# Antibody edits against ribosomal protein bS20

The target is small ribosomal subunit protein bS20 from Planctomycetota.

Target sequence: MPNTQSSKKRLRQNGKLRLRNRATKSNMRSTIRSVREAAKEGDAEKAQTAFRIAVKKLDQAASKNVIHKNAAARTKSRLSKLVKEAGAKA

Starting antibody Fv, numbered sequentially along each chain: VH: EVQLVQSGAEVKKPGESLKISCKGSGYSFTLYRLGWVRQMPGKGLEWMGIIGPAFDITRYSPSFQGQVTISADKSISTAYLQWSSLKASDTAMYYCARILQEDPDIRAFDYWGQGTLVTVSS VL: QSVLTQPPSVSGAPGQRVTISCTGSSSNIGGESGVHWYQQLPGTAPKLLIYGNNNRPSGVPDRFSGSKSGTSASLAITGLQSEDEADYYCQSADSSSRVYVFGGGTKLTVL

Modelled complex:
């Protein structure tokens, strides 16, 4: 069990990190939903803007190790396909 | 810094083809839409169409549908506007401009190229 | 005829306040994109002044401001300076047709 001042500081910092990681995931999932909704509506311009925002959030989450970089890459690929399909139907 | 650099002025005759370019730098070219805007001499600004280079998604103003072709080459961060057969009425300044994409609902042009003057006369 | 209506010209003396109106419809100015404003100095490309009704991009002085009420918008310029002499365009996007629309432009003369 940690009994030092340094160990107590580290436990408090871990709690703050978990809170930030949950917020990062929530923001990321919201931007992913925005791409899907815009693509479903057939609004290719809105979907392209939402995709740029989602790419930024996915890359940030991967850099913070909130998600694995391979998961970020797979998600970007699936979203890219949705946006291309929305544009093709226009 | 974001820059859009357009190809130089053109002097053409009716019936000739033309392809003008707009090279983007200082930003993620493929993730931002680019628009083309015409300004006839002494007249206002007219939207011609847009392209999203990442997805090759184009949309044209009804006034320009079938009159011009908008395309992009992602590998050199360049968008194009082209005519298969120019008319004298195509004499104008042509601008490329980047679409502001910080809000999915906003459709504004945040950076503009310097313009390409196209003169079509007999 | 422009979809968005602007007065052809306005004028003011240095230091004064001028406004430029832009009138459209519920499907453009009254919609989600709102209204955006551009300054075009003589012989130059347009420059974004205001976007989303009232947002100033970095580098635009706060003496430029925008507002919207219903289907009409206004650009206000306070502390008018001689270098403000230019053409001003409003712009919106029609939400139903997804067409970008410009006003006809307003020539500002500084007396």
């Amino acid at each position: 069990m940690p009994n030092t001042q340094s160990s107590k500081k580290r436990l408090r910092q871990n709690g703050k990190l978990r809170l930030r990681n949950r917020a990062t995931k929530s923001n990321m999932r919201s931007t992913i939903r925005s791409v899907r909704e815009a693509a479903k509506e057939g609004d290719a311009e809105k979907a392209q803007t939402a995709f740029r925002i989602a790419v930024k959030k996915l890359d940030q989450a991967a850099s913070k190790n909130v998600i694995h970089k391979n998961a970020a890459a797979r998600t970007k690929s699936r979203l890219s396909k949705l946006v291309k399909e929305a544009g093709a139907k226009a | 810094e974001v820059q859009l650099v357009q190809s130089g002025a053109e002097v053409k005759k009716p019936g000739e083809s033309l392809k003008i370019s707009c090279k983007g730098s200082g930003y993620s070219f493929t993730l931002y839409r680019l628009g083309w805007v015409r300004q006839m001499p002494g007249k206002g600004l007219e939207w011609m169409g847009i392209i999203g280079p990442a997805f090759d998604i184009t949309r044209y103003s009804p006034s320009f549908q079938g009159q011009v072709t908008i395309s992009a080459d992602k590998s050199i961060s360049t968008a194009y506007l082209q005519w298969s057969s120019l008319k004298a009425s195509d004499t104008a300044m042509y601008y490329c401009a980047r679409i502001l994409q910080e809000d999915p609902d906003i459709r504004a042009f945040d950076y503009w190229g310097q313009g390409t003057l196209v003169t079509v006369s007999s | 005829q422009s979809v968005l209506t602007q007065p052809p010209s306005v004028s003011g003396a240095p230091g004064q306040r001028v406004t430029i109106s832009c009138t459209g419809s519920s499907s453009n100015i009254g919609g989600e994109s709102g209204v955006h404003w551009y300054q075009q100095l003589p012989g130059t490309a347009p420059k974004l002044l205001i976007y989303g009704n009232n947002n100033r991009p970095s580098g635009v002085p706060d003496r430029f401001s925008g507002s919207k009420s219903g289907t009409s918008a206004s650009l206000a310029i306070t502390g008018l300076q001689s270098e403000d002499e230019a053409d001003y365009y409003c712009q919106s996007a029609d939400s139903s047709s997804r067409v970008y629309v410009f006003g006809g432009g307003t020539k500002l003369t500084v007396l």

All structures and binding effects here come from computation, not measurement.

## The VH loops facing target Q48 and R52

Problem 1. VH Q101 in CDR-H3 rests on target T49 and makes a backbone hydrogen bond with target R52. How is Q101E expected to compare with the starting design, our incumbent?

Solution. Binding is likely much impaired, and no reliable bound arrangement emerges. A carboxylate may be costly to bury here. The incumbent stays.

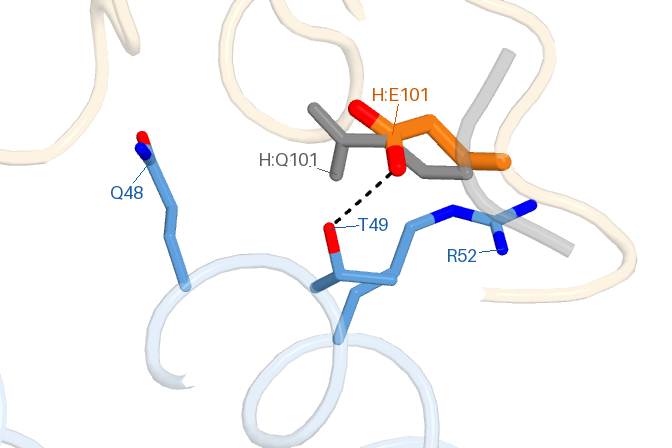
VH Q101E, with the old side chain gray, the new one orange, and target Q48, T49 and R52 blue. The close-ups each come from a single predicted structure, whose polar contacts are dashed; only those that persist from model to model count as bonds in the text.

Problem 2. VH L31 in CDR-H1 lies against target F51 and R52, while VH G52 in CDR-H2 grazes target Q48. What happens to binding with L31D and G52L?

Solution. It likely goes up, and both edits enter the incumbent. VH D31 forms a salt bridge with target R52 and a backbone hydrogen bond with target Q48, while VH L52 covers target A44, E45 and Q48. Elsewhere, VL R98 pairs with target D43, and VH Y32 loses its hold on target R52. Charge pairing and filled space could each help, but this trial cannot separate them.

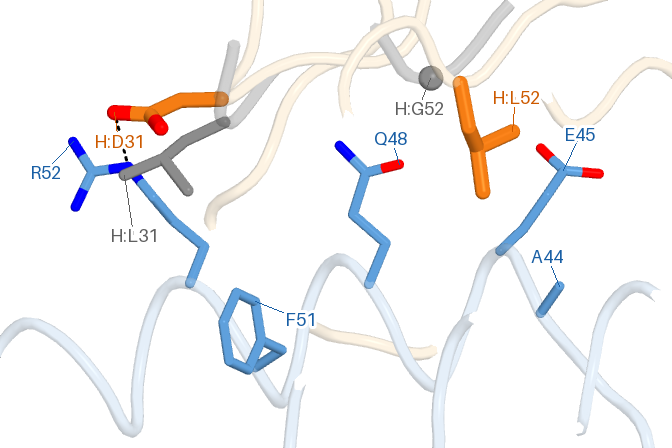
VH L31D and G52L with target A44, E45, Q48, F51 and R52.

## CDR-H2 and its neighbours

Problem 3. VH F55 nestles among target Q48, F51, S80, V83 and K84. VL R98 in CDR-L3 engages target D43 and the backbone of target E41. What happens when the binder carries VH F55L and VL R98Q?

Solution. Binding probably deteriorates, so neither edit is kept. VH L55 retains only target V83 and K84, and VL Q98 scarcely reaches target D43. The missing ring, the missing charge or both may be responsible.

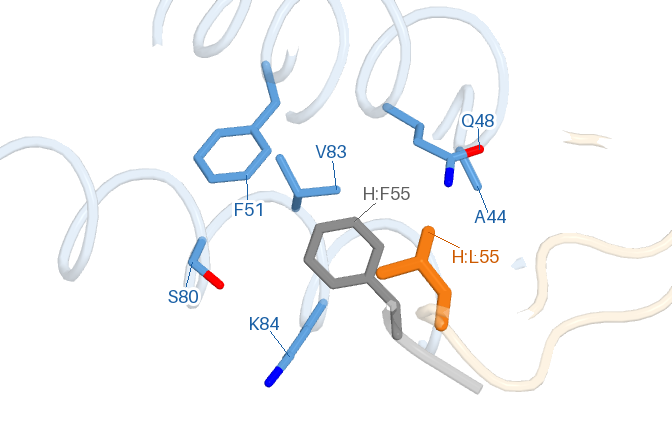
VH F55L with target Q48, F51, S80, V83 and K84.

Problem 4. VH Y32 brushes target Q48 and R52, and VH I57 sits against target A44 and G87. Is binding gained or reduced with Y32H and I57V?

Solution. Neither; it is predicted to be about unchanged, and the incumbent stays. VH H32 skims target Q48, and VH V57 keeps target G87. The contact between VH I57 and target A44 seems dispensable.

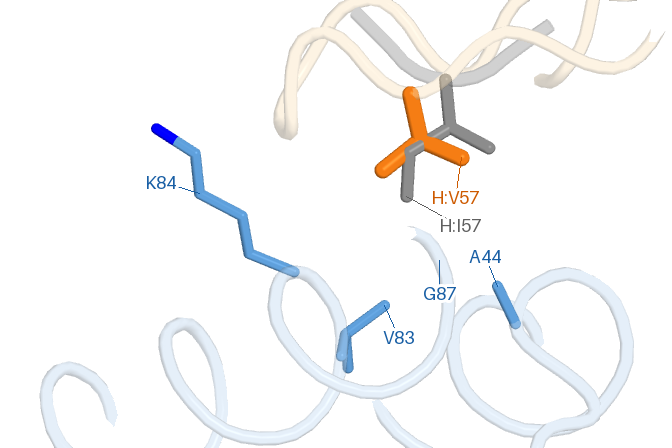
VH I57V with target A44, V83, K84 and G87.

Problem 5. VH I50 presses against target E45. What is the expected outcome of I50K?

Solution. Binding is likely severely impaired, with no dependable model of the complex, and the edit is dropped. Although lysine complements glutamate, it may be hard to bury near VH R33, R59 and R107, which already pair with target E45.

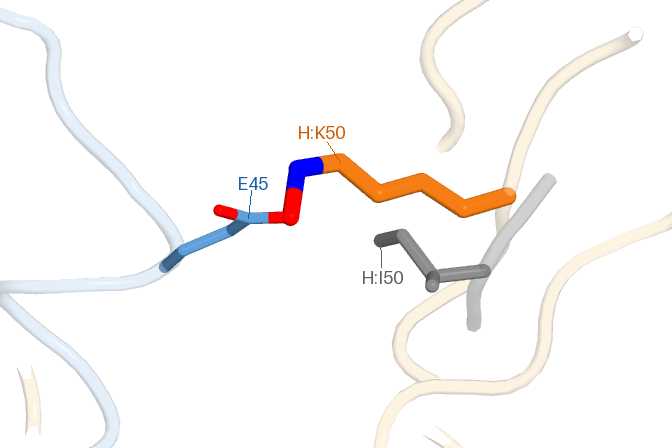
VH I50K with target E45.

Problem 6. VH I57 still touches target A44 and G87. What happens to binding in the I57P variant?

Solution. It likely falls sharply, so isoleucine stays. VH P57 keeps target G87, while VH L52 loses target E45. Valine also gives up target A44, at no apparent cost, so proline's constraint on the backbone is the likelier cause.

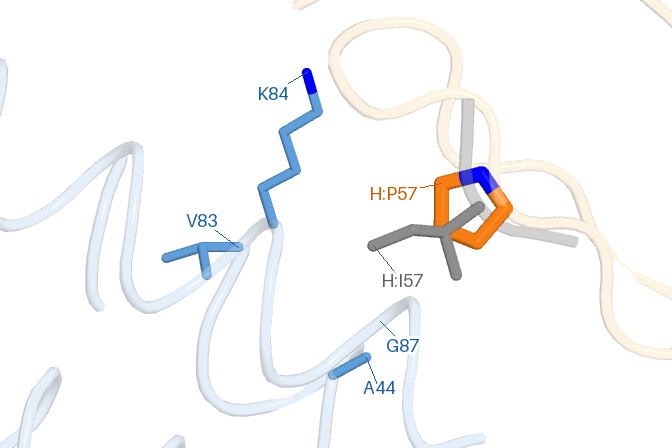
VH I57P with target A44, V83, K84 and G87.

Problem 7. Starting from those same contacts, what happens when the binder carries VH I57L?

Solution. Binding probably stays level, and the incumbent remains. VH L57 keeps only target G87, and VH P104 slips off target I53. VH position 57 appears to accept several branched aliphatic side chains.

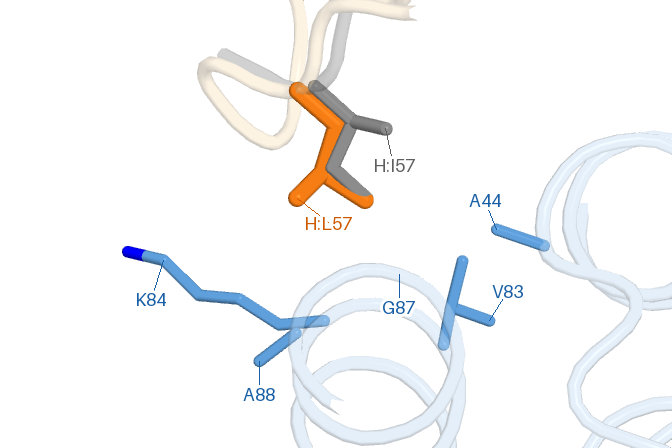
VH I57L with target A44, V83, K84, G87 and A88.

## Around the target stretch from D43 to A50

Problem 8. VH R33 in CDR-H1 makes a salt bridge with target E45 and a hydrogen bond to target T49. Is binding gained or reduced with R33I?

Solution. Gained, by prediction, and the edit joins the incumbent. VH I33 fits against target E45 and Q48. With other arginines already serving target E45, compact nonpolar packing may be worth more than another charge.

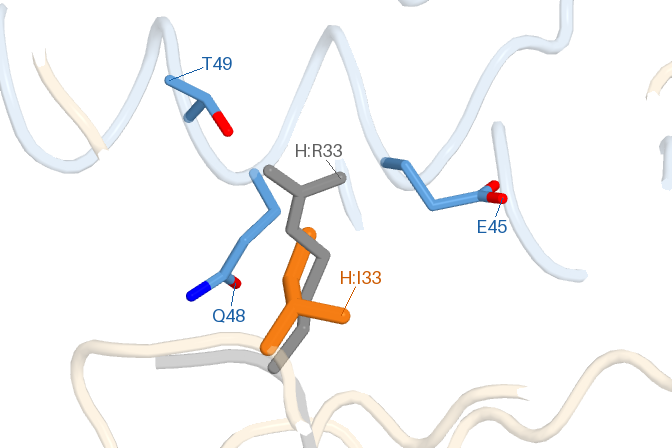
VH R33I with target E45, Q48 and T49.

Problem 9. VH R107 in CDR-H3 forms salt bridges with target D43 and E45. How is R107E expected to compare with the incumbent?

Solution. Binding is likely far weaker, with no convincing docked structure, so arginine stays. Reversing the charge presumably turns attraction to this acidic patch into repulsion.

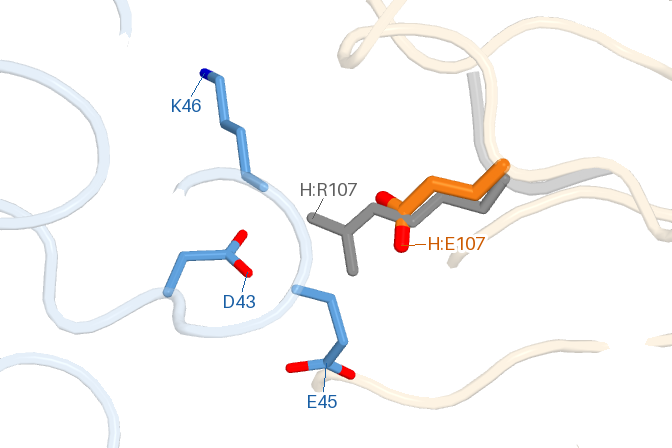
VH R107E, laid onto the earlier design's pose, with target D43, E45 and K46.

Problem 10. VH L52 contacts target A44 and Q48, whereas VH L100 has no lasting target contact. What happens to binding with L52T and L100F?

Solution. It likely goes down, and both edits are dropped. VH T52 keeps target Q48 but loses A44, and VH F100 finds no steady partner. Threonine may fill the space less well, though an indirect effect of the phenylalanine remains possible.

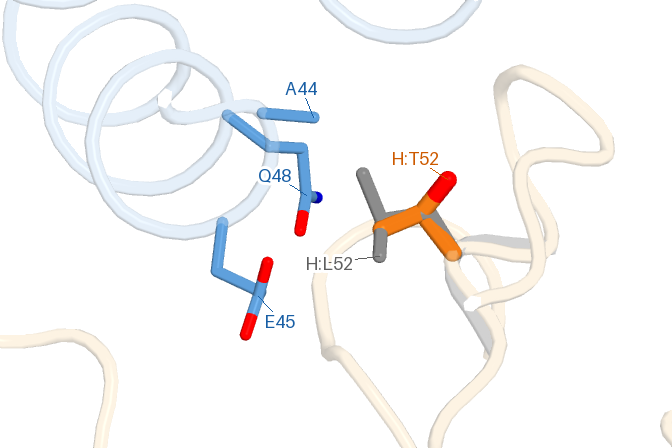
VH L52T with target A44, E45 and Q48.

Problem 11. VH P104 in CDR-H3 lies on target K46, A50 and I53, and VL R98 now pairs with target D43 and E45. What happens when the binder carries VH P104A and VL R98K?

Solution. Binding probably deteriorates, leaving the incumbent in place. VH A104 touches target T49 and A50, while VL K98 makes no stable contact despite its charge. Proline's rigid ring, arginine's reach or both may matter.

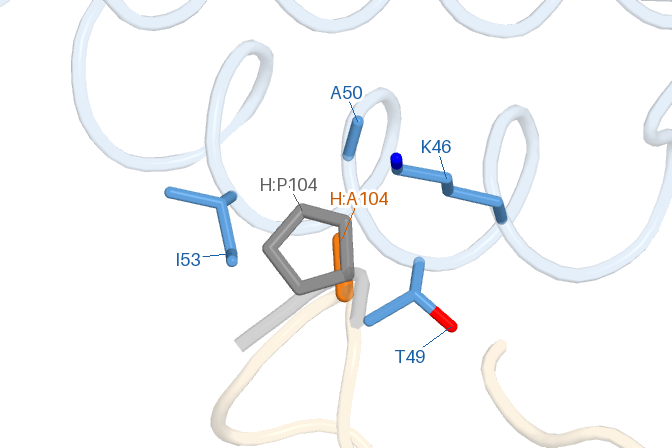
VH P104A with target K46, T49, A50 and I53.

Problem 12. VH D105 has a salt bridge to target K46, and VL A93 in CDR-L3 has no steady target partner. Is binding gained or reduced with VH D105N and VL A93Y?

Solution. A gain is predicted, and both edits carry forward. VH N105 hydrogen-bonds to target K46, and VL Y93 grazes target D43. Salt bridges disappear between VH R107 and target E45, and between VL R98 and target D43. These contacts do not explain the gain, and neither edit can be credited alone.

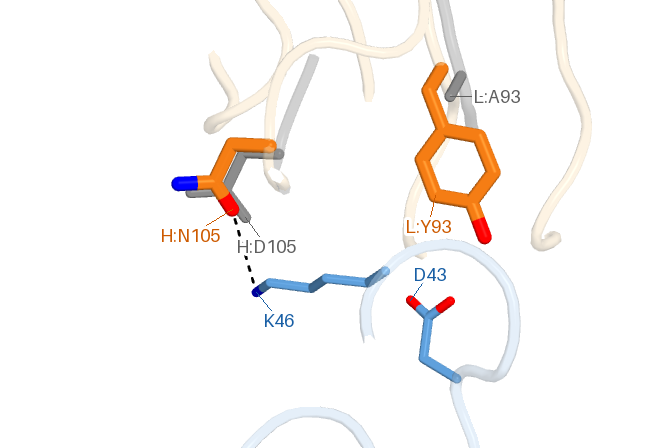
VH D105N and VL A93Y with target D43 and K46.

Problem 13. VH I33 rests on target E45 and Q48, and VH L52 on target A44 and Q48. What outcome is expected from I33N with L52N?

Solution. Binding is likely greatly impaired, and neither edit stays. VH N33 hydrogen-bonds to the target E45 backbone and VH N52 to target Q48, while VH F55 loses target F51. The new bonds may not repay the cost of stripping water from the amides.

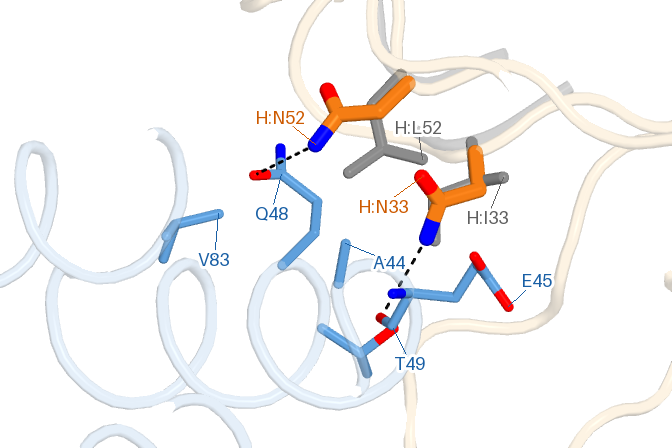
VH I33N and L52N with target A44, E45, Q48, T49 and V83.

Problem 14. VH I50 still leans on target E45. What happens to binding in the I50Y variant?

Solution. It likely goes down, so isoleucine remains. VH Y50 also touches target E45, but VH R59 loses its salt bridge there as VH R107 regains one. The bulky ring may crowd a site better suited to a compact nonpolar residue.

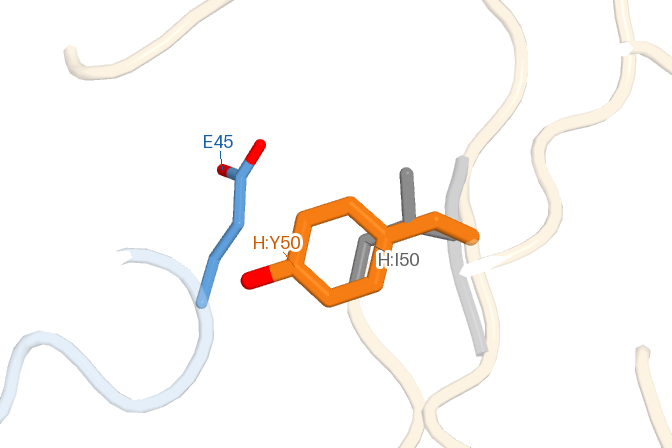
VH I50Y with target E45.

## The VH loops along target Q48, F51 and R52

Problem 15. VH Y32 just reaches target Q48, and VH I33 contacts target E45 and Q48. What happens when the binder carries Y32W and I33R?

Solution. Binding probably deteriorates badly, and the incumbent stands. VH W32 lies against target R52, and VH R33 hydrogen-bonds to target T49 and the target E45 backbone. VH D31 no longer packs against target R52. The result fits the preference for isoleucine in trial 8, although tryptophan may add to the loss.

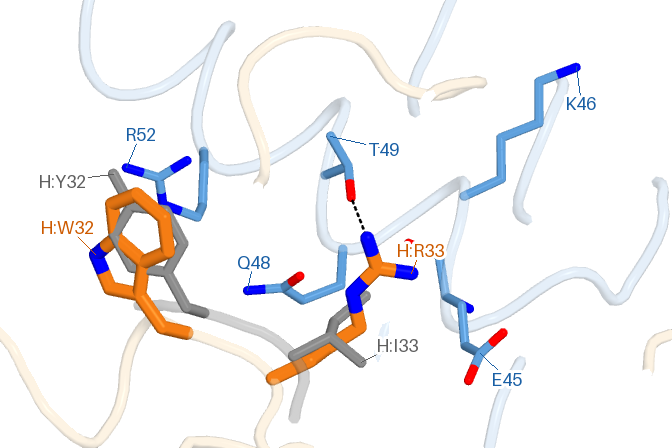
VH I33R and Y32W with target E45, K46, Q48, T49 and R52.

Problem 16. VH F55 sits among target Q48, F51, S80, V83 and K84, and VH R107 pairs with target D43. Is binding gained or reduced with F55D and R107E?

Solution. Greatly reduced, by prediction, with no trustworthy bound structure, so both edits are dropped. VH R107E alone does similar damage in trial 9. Aspartate plausibly suits the largely nonpolar patch poorly, but its share is unknown.

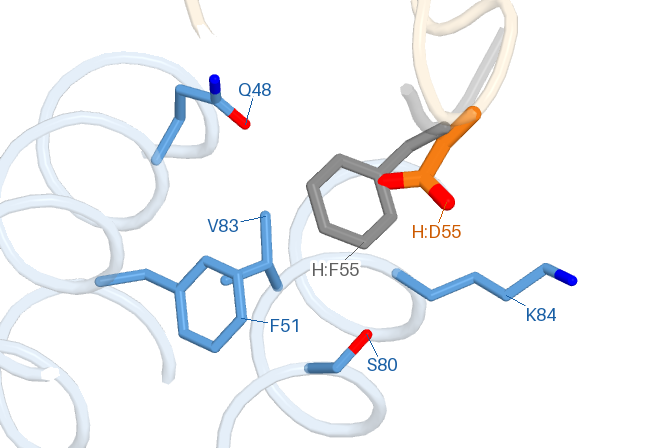
VH F55D, laid onto the earlier design's pose, with target Q48, F51, S80, V83 and K84.

Problem 17. VH D31 pairs with target R52 and makes a backbone hydrogen bond with target Q48, while VH D103 skims target T49 and I53. How are D31Y and D103Q together expected to fare?

Solution. Binding is likely impaired, and the incumbent stays. VH Y31 keeps the backbone bond and lies against target F51 and R52, while VH Q103 remains peripheral. The lost salt bridge is a plausible cause, though both edits remove a negative charge.

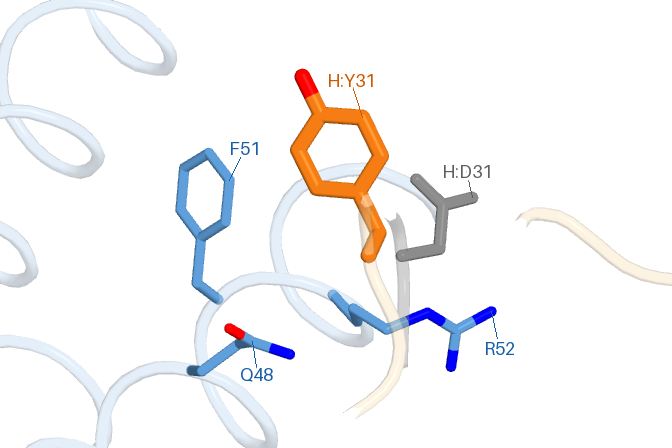
VH D31Y with target Q48, F51 and R52.

## The whole interface

The best design comes from trial 12. It carries VH L31D, R33I, G52L and D105N with VL A93Y, and is predicted to bind far better than the start, through a confidently modelled interface.

Final design: VH: EVQLVQSGAEVKKPGESLKISCKGSGYSFTDYILGWVRQMPGKGLEWMGIILPAFDITRYSPSFQGQVTISADKSISTAYLQWSSLKASDTAMYYCARILQEDPNIRAFDYWGQGTLVTVSS VL: QSVLTQPPSVSGAPGQRVTISCTGSSSNIGGESGVHWYQQLPGTAPKLLIYGNNNRPSGVPDRFSGSKSGTSASLAITGLQSEDEADYYCQSYDSSSRVYVFGGGTKLTVL

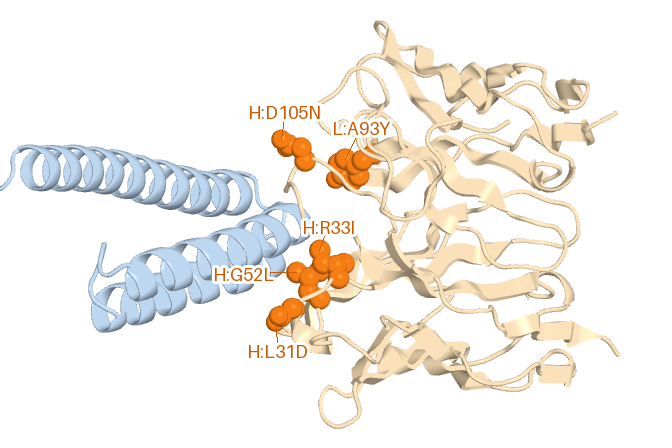
The final complex, with the target pale blue, the binder pale orange, and side chains that differ from the start as orange spheres.

The predictions favor an aliphatic centre of VH I33, I50 and L52 against target A44, E45 and Q48. Beside it, they favor aromatic VH F55 against target F51, V83 and K84, with neutral VH Q101 and rigid VH P104 along the target helix from T49 to I53. VH position 57 tolerates isoleucine, leucine or valine.

Around that centre, the favored design matches charges: VH R107 with target D43, VH R59 with target E45, VH D31 with target R52, and VL E32 with target K46. VH N105, VL R98 and VL Y100 add hydrogen bonds. Several of these preferences rest only on paired edits or modelled contacts.

Single edits argue most clearly against glutamate at VH 101 or 107, lysine or tyrosine at VH 50, proline at VH 57 and arginine at VH 33. Paired edits also caution against small polar residues at VH 33 and 52, and against replacing VH F55 or VL R98. Even next to target E45, the predictions favor snug nonpolar packing at VH 33 and 50 over more positive charge.